# Fitting a nanobody to a charged helix on Aspergillus Ecp2

This site on an Aspergillus Ecp2 effector domain-containing protein poses a mixed chemical problem. One helix displays aromatic, aliphatic, basic and acidic side chains close together, so a binder has to cover nonpolar surface without leaving buried charges unpaired.

Target sequence: MRLSLITLFAAPFAAMTSAHTVNCWGKALHPEKNDLETIIRYVNKRIAIAKEAGTWINEVIHPNSCVYIACVKDLAISVRACNIGKQTIRPSLQNVANTMNVILNDCTEEYDGKKVSGGVVDHPDGYQLIVQEDDTCKY

Starting nanobody (VHH): EVQLVESGGGLVQAGESLRLSCAASGSIANADYVGWYRQPPGKQREGVAAILNDGEKFYAESVKGRFAISKANAKNTVYLQMNSLRPEDTAVYYCKVNLDDVDYWGQGTQVTVSS

This is the structural model for those sequences.
């Protein structure tokens, strides 16, 4: 019996699969990669400040609602976390930042001569992260 | 390069208030964030409060509801209002400005809260 082949065949799905799914073709409009990177740097500074103060930031997301992680007028980009479940969830901002990096790593592509990075992640903690162009931001 | 000078420290009794000021030698309007840190006797420096460029504020749990950070861009000054002071608030208080990913620190001002 070829145990290494059976182990590889059985183990890859259980051990190697991420608990999240990524859709680079969702409702994401094509925000520039550099603008997403700017948002990630901003979020990482918020996390660092909280850590220096001995605390952390949770995003409180009520059922069937979204919160803006960022909505930047000058960059025309938004990042939302949406709860499509039935219970309030409180993911940490670090967890959300890790999910933003999933979009950056998996969804960066060339579009119309520019590097763009946008999409939707369905996260196992019960939120959907949406990174898109957004010209409706007021901040 | 930005130089920072703290003032407003001193000796006070528990329950009293102090207002710390941090004067910057240059513009802080475009700072990524500004903050107050403290080093209690015999302990490591810890974050107390911060305000980001967009106005979002953070506080250590031990000071939340008692301390208030503010920034006056026109005066290039950061403030820390400290109310209901306790002996455990005794520390050297430092101002920090983070600008273009560089940290600038003041020299510190002593706050001593006696019972």
């Amino acid at each position: 019996m070829r145990l290494s082949l059976i182990t590889l065949f059985a183990a890859p799905f259980a051990a190697m699969t991420s608990a999240h799914t990524v859709n680079c073709w969702g409702k994401a409009l094509h925000p520039e990669k550099n603008d997403l990177e700017t948002i990630i740097r901003y979020v990482n500074k918020r996390i660092a400040i909280a850590k220096e103060a001995g605390t952390w930031i949770n995003e409180v997301i009520h059922p069937n609602s979204c919160v803006y992680i960022a909505c930047v007028k000058d960059l025309a980009i938004s990042v939302r976390a949406c709860n499509i479940g039935k219970q309030t969830i409180r993911p940490s901002l670090q967890n959300v930042a890790n999910t933003m990096n999933v979009i950056l790593n998996d969804c960066t592509e060339e579009y119309d001569g520019k590097k763009v990075s946008g999409g939707v992640v369905d996260h196992p903690d019960g939120y959907q992260l949406i990174v898109q162009e957004d010209d409706t931001c007021k901040y | 390069e930005v130089q920072l000078v703290e003032s407003g420290g001193g000796l006070v009794q528990a329950g009293e208030s102090l207002r710390l000021s941090c004067a910057a030698s240059g513009s802080i309007a475009n700072a990524d964030y500004v903050g107050w840190y403290r080093q209690p006797p015999g302990k490591q420096r810890e974050g107390v409060a911060a305000i980001l460029n967009d106005g979002e504020k953070f506080y250590a749990e031990s000071v939340k509801g008692r301390f208030a950070i503010s920034k006056a861009n026109a005066k290039n000054t950061v403030y820390l209002q400290m109310n209901s002071l306790r002996p455990e608030d005794t520390a050297v208080y430092y101002c920090k400005v983070n600008l273009d990913d560089v940290d600038y620190w003041g020299q510190g001002t002593q706050v001593t809260v006696s019972s």

Numbering is sequential along each chain, not by an antibody scheme. Every structure and binding outcome here is a prediction from a modelled interface, not a measurement.

At the start, the binder's CDR2 lies against target Y42, R46 and I49. Binder D32 and D101 pair with target K45, while binder Y37, G47 and K96 engage target E52. Each trial modifies the template, meaning the best design so far.

## Trial 1: D54E and D101M

Combining D54E in CDR2 with D101M in CDR3 ranks far lower than the template. Binder D54 originally hydrogen-bonds to target Y42, and D101 forms a salt bridge with target K45. Methionine cannot supply that charge, but the variant has no reliable pose to show which replacement matters.

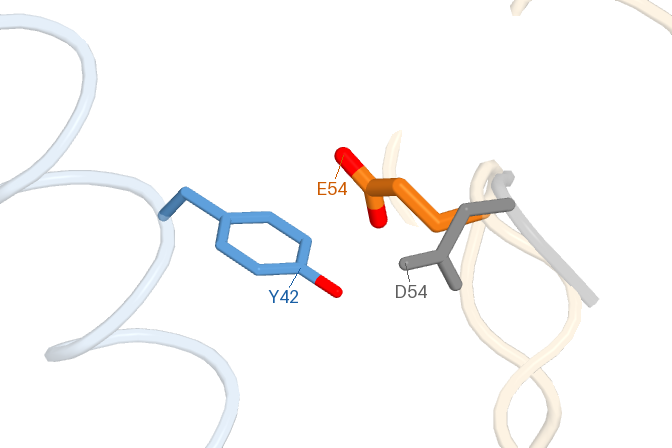
D54E overlaid on the template's pose near target Y42, with the old side chain gray, the new one orange and the target blue. Each close-up shows one of several predicted models, with close polar atoms joined by dashes; only those that persist from model to model count as bonds in the text.

## Trial 2: D54E and K96R

D54E with K96R in CDR3 is predicted to destabilize the complex greatly. Both replacements keep their charge but lengthen the side chain, which could upset the hydrogen bond to target Y42 or the salt bridge to target E52. The modelled placement is too uncertain to tell.

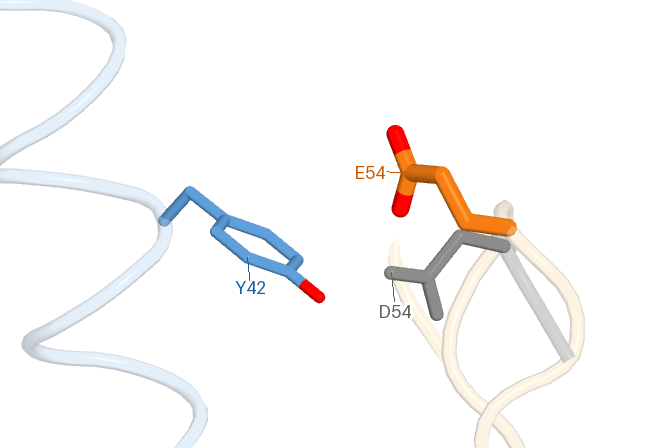
D54E beside target Y42.

## Trial 3: A50P and D54Y

The CDR2 pair A50P and D54Y is predicted to impair binding severely. Binder A50 only grazes target I49, so proline might do its harm by distorting the backbone. The contact with target Y42 is altered too, and no dependable pose separates these possibilities.

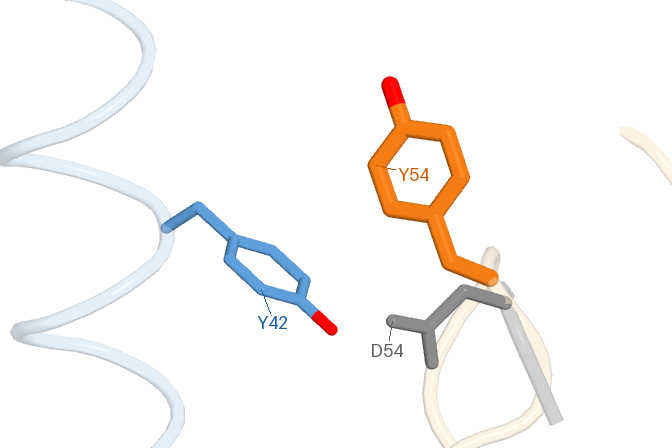
D54Y beside target Y42.

## Trial 4: Y33K and D54F

With Y33K in CDR1 and D54F, the design ranks far lower. Lysine replaces a ring resting on target I49 and may bring positive charge near target K45, while phenylalanine cannot make aspartate's hydrogen bond to target Y42. Without a trustworthy pose, neither can be singled out.

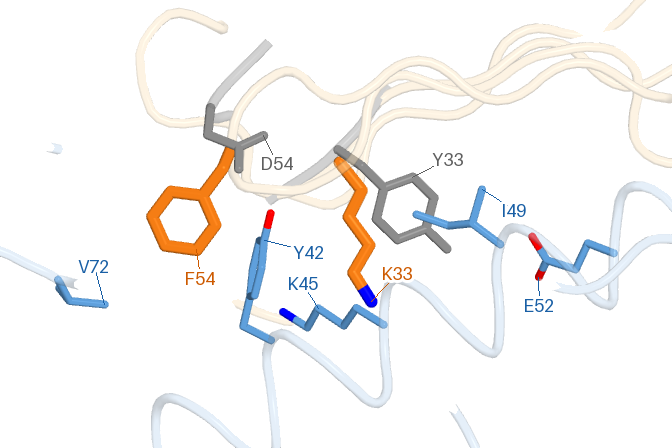
D54F and Y33K overlaid on the template's pose, with target Y42, K45, I49, E52 and V72.

## Trial 5: D101S

D101S alone is predicted to destabilize the complex sharply. Serine is polar but short and neutral, so it cannot keep the salt bridge to target K45. The variant cannot be placed reliably, but this isolated replacement suggests that the charge pair matters, and its loss could also explain trial 1.

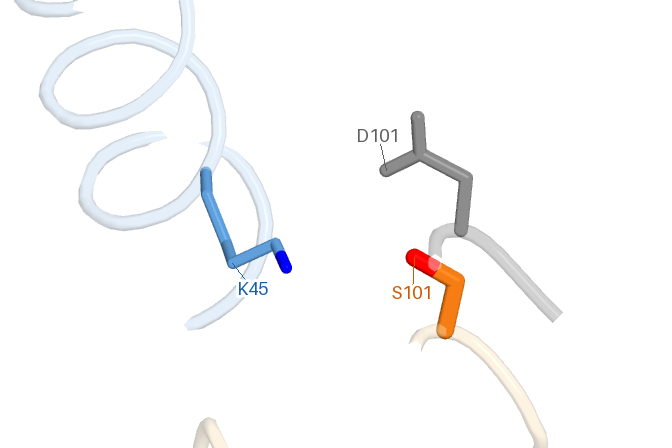
D101S beside target K45.

## Trial 6: Y33F and F58W

Y33F together with F58W in CDR2 ranks far lower, so the starting design remains the template. Both original rings lie against target I49, and binder F58 also meets target R46 and I57. The missing hydroxyl or the bulkier indole could be responsible, but no convincing pose emerges.

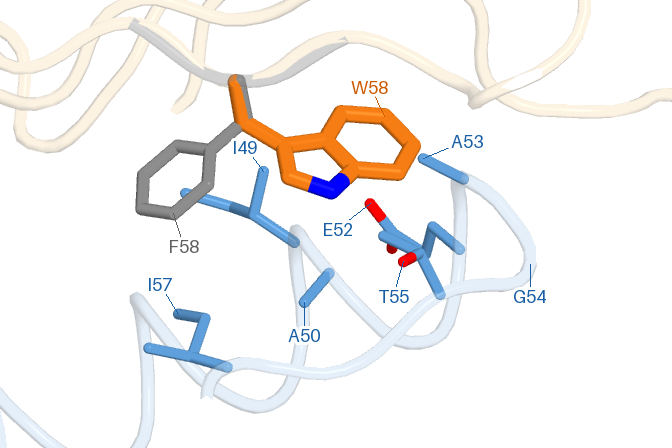
F58W overlaid on the template's pose, near target I49, A53, T55 and I57.

## Trial 7: L52M and N53K

L52M and N53K, both in CDR2, are predicted to improve binding and enter the template. Binder L52 touches target Y42, R46 and I49, whereas M52 keeps steady contact only with Y42. Neither N53 nor K53 consistently reaches the target, so the contacts do not explain the gain.

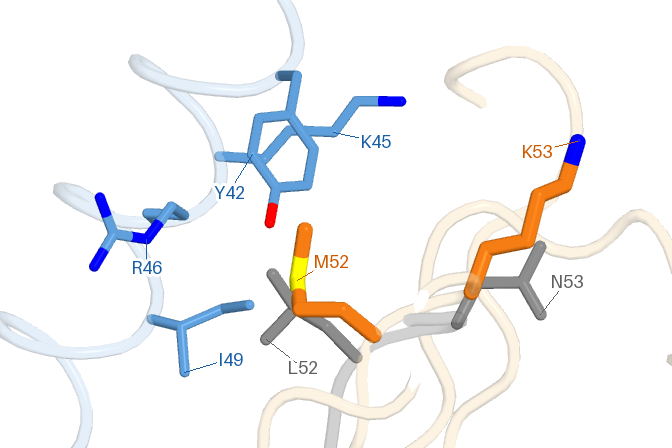
L52M and N53K with target Y42, K45, R46 and I49.

## Trial 8: D54P

D54P ranks about level with the template and is not kept. Proline gives up the hydrogen bond to target Y42 and merely brushes it. Meanwhile, target K45 gains contact with binder M52 and loses a hydrogen bond from binder N98. The aspartate appears dispensable in this background.

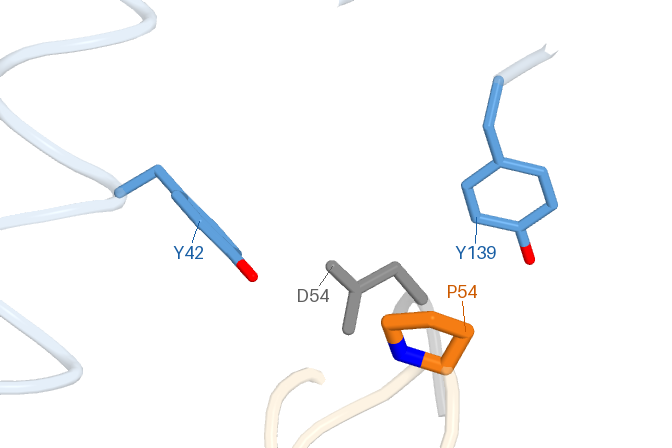
D54P with target Y42 and Y139.

## Trial 9: D54Y

On its own, D54Y ranks far higher and joins the template. Tyrosine trades aspartate's hydrogen bond for packing against target Y42 and the strand residue V72. Binder M52 also gains target K45, and binder F58 gains target A53 and T55.

The ring probably helps by covering nonpolar surface that aspartate cannot reach. This casts suspicion on A50P in trial 3, although that template also differs at positions 52 and 53.

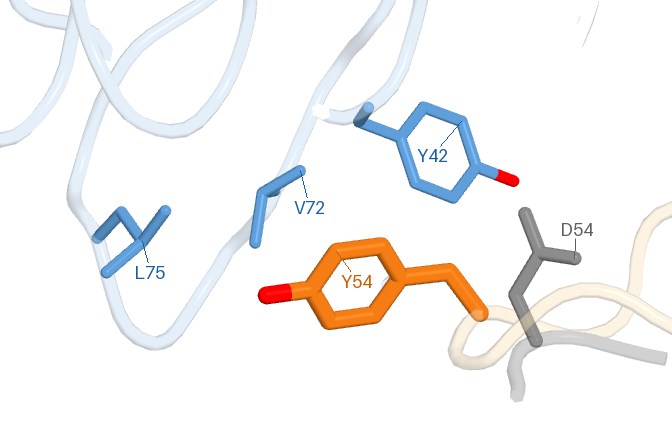
D54Y with target Y42, V72 and L75.

## Trial 10: F58Q and N98Q

F58Q plus N98Q in CDR3 is predicted to stabilize the complex, and both carry forward. Binder F58 covers target I49, A50, A53, T55 and I57. Q58 instead lies along target R46, hydrogen-bonding to its side chain and backbone, while Q98 retains the hydrogen bond to target K45.

Target Y42 gains packing from binder K53 and a backbone hydrogen bond with binder Y54. Binder D32 and A50 lose packing, and binder K96 loses its salt bridge to target E52. The new polar contacts plausibly outweigh these losses, though neither replacement is tested alone.

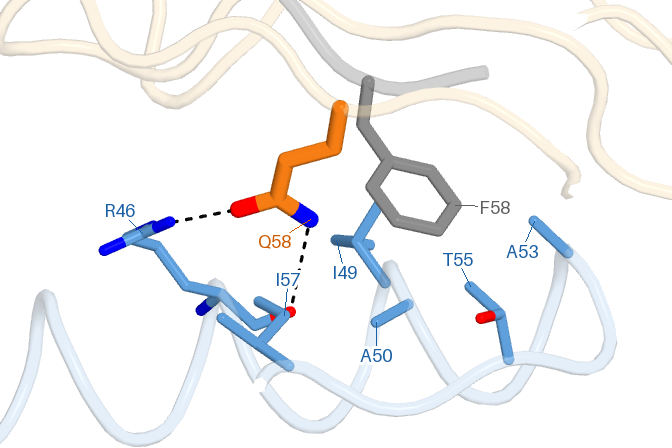
F58Q with target R46, I49, A50, A53, T55 and I57.

## Trial 11: D32P and Y54D

Pairing D32P in CDR1 with Y54D is predicted to impair binding greatly. The reversion removes the ring from target Y42 and V72, a likely cost given trial 9. Binder D32 now hardly meets target K45, but proline could reshape its loop. The variant's pose is unresolved.

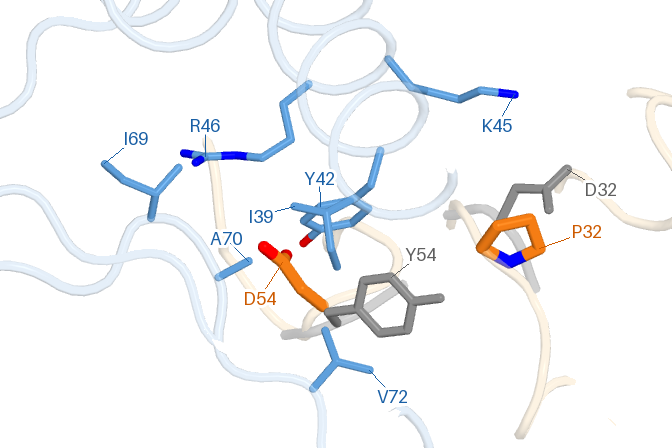
Y54D and D32P overlaid on the template's pose, near target Y42, K45, R46 and V72.

## Trial 12: K53E and Y59M

The CDR2 replacements K53E and Y59M rank lower. Binder position 53 still rests against target Y42, and position 59 still only skims target T55. The contacts leave the drop unexplained, though the charge reversal or altered support for the loop could contribute.

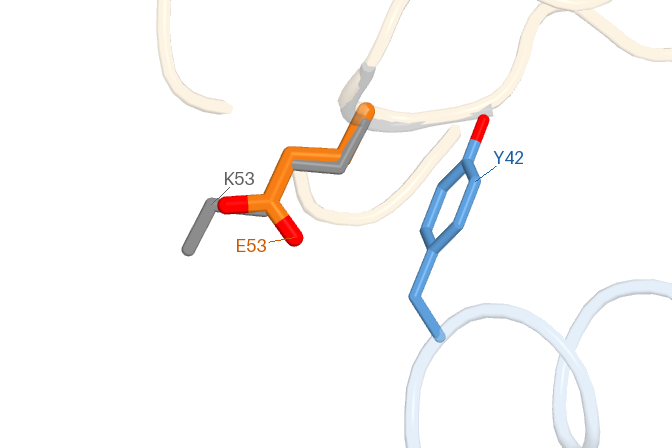
K53E beside target Y42.

## Trial 13: Y54N and Y59V

Y54N with Y59V is predicted to destabilize the complex strongly, and no reliable pose results. Asparagine is probably too small to span target Y42 and V72 as tyrosine does. Binder Y59 makes little target contact, but both trials replacing it rank lower, so it may matter too.

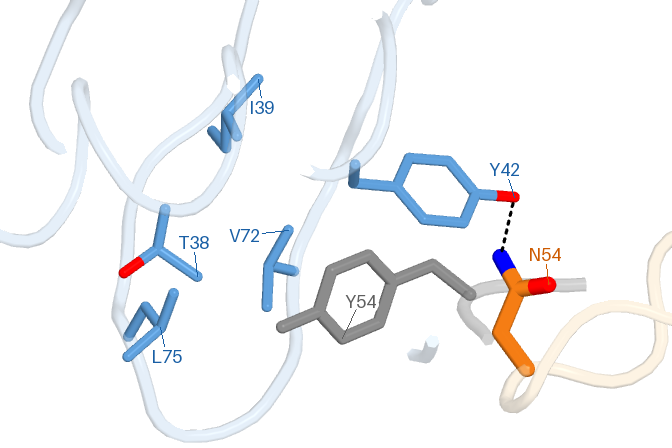
Y54N with target T38, I39, Y42, V72 and L75.

## Trial 14: K53Y and E56I

Introducing K53Y and E56I into CDR2 gives a design that ranks far lower. Binder Y53 keeps contact with target Y42, but I56 loses glutamate's hydrogen bond and packing there, touching only target R46. Binder Y54's backbone hydrogen bond and Y33's contact with target K45 also disappear. An acid probably suits the space between a hydroxyl and an arginine better than isoleucine does, although K53Y may share responsibility.

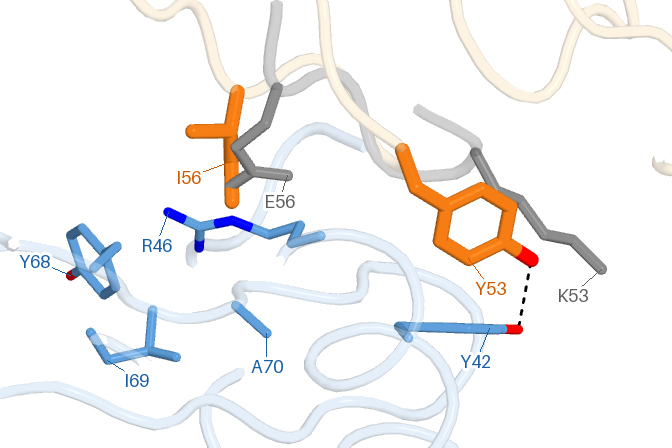
E56I and K53Y with target Y42, R46, Y68, I69 and A70.

## Trial 15: M52D

By itself, M52D is predicted to impair binding severely. In this template, binder M52 lies against target Y42, K45, R46 and I49, while the variant has no credible placement. Despite the nearby positive charges, this spot seems to need a side chain that covers hydrocarbon, including the lysine and arginine stems. A short carboxylate would be costly to bury there.

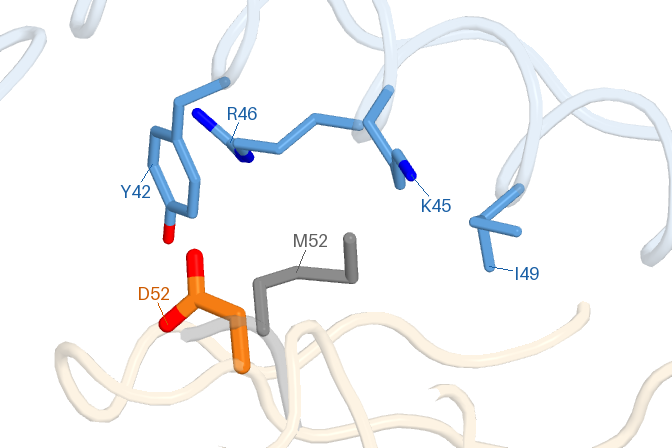
M52D overlaid on the template's pose, with target Y42, K45, R46 and I49.

## Trial 16: M52Q and G55K

M52Q and G55K in CDR2 rank far lower. The pose shifts, and Q52 retains only target R46 from methionine's contacts. Where G55 grazes target Y42, K55 forms a salt bridge with target E59 and bonds to the target Y68 backbone, but also presses against positively charged R46.

Other contacts appear, yet binder G47 and Y54 lose their backbone hydrogen bonds to target E52 and Y42, respectively. Reduced central packing and charge repulsion are both plausible causes.

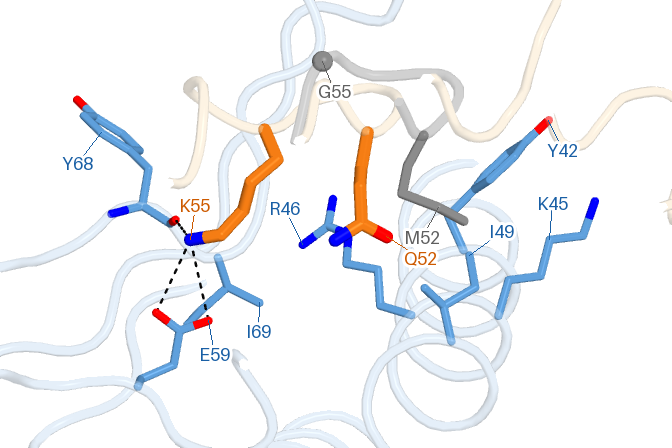
M52Q and G55K with target Y42, R46, I49, E59 and Y68.

## The resulting design

The best design comes from trial 10 and carries L52M, N53K, D54Y, F58Q and N98Q. It ranks far higher than the start, with a confidently predicted interface.

Final sequence: EVQLVESGGGLVQAGESLRLSCAASGSIANADYVGWYRQPPGKQREGVAAIMKYGEKQYAESVKGRFAISKANAKNTVYLQMNSLRPEDTAVYYCKVQLDDVDYWGQGTQVTVSS

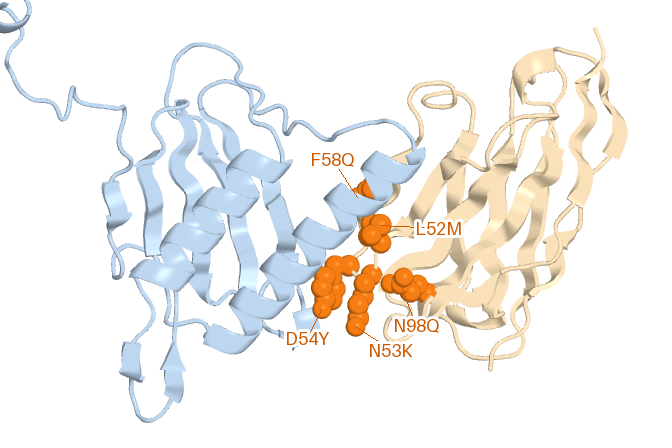
The final complex, with the target pale blue, the binder pale orange and side chains that differ from the start as orange spheres.

## What this target wants from a binder

The predictions favor a nonpolar center with polar partners around it. Binder position 52 suits a hydrophobic side chain such as methionine across the helix face. Tyrosine at 54, spanning target Y42 and V72, gives the clearest isolated gain.

Around that center, the favored design pairs binder D101 and Q98 with target K45, E56 with target Y42, and Q58 with target R46. Binder Y33 covers target K45 and I49, while framework Y37 and the G47 backbone hold target E52. Among these surrounding positions, only 101 is tested alone, and it prefers aspartate to serine.

The predictions argue against neutralizing D101 or placing aspartate at 52. Paired replacements also suggest caution with shrinking Y54, changing Y33 or Y59, making 56 hydrophobic, adding positive charge at 55, or putting proline at 32 or 50.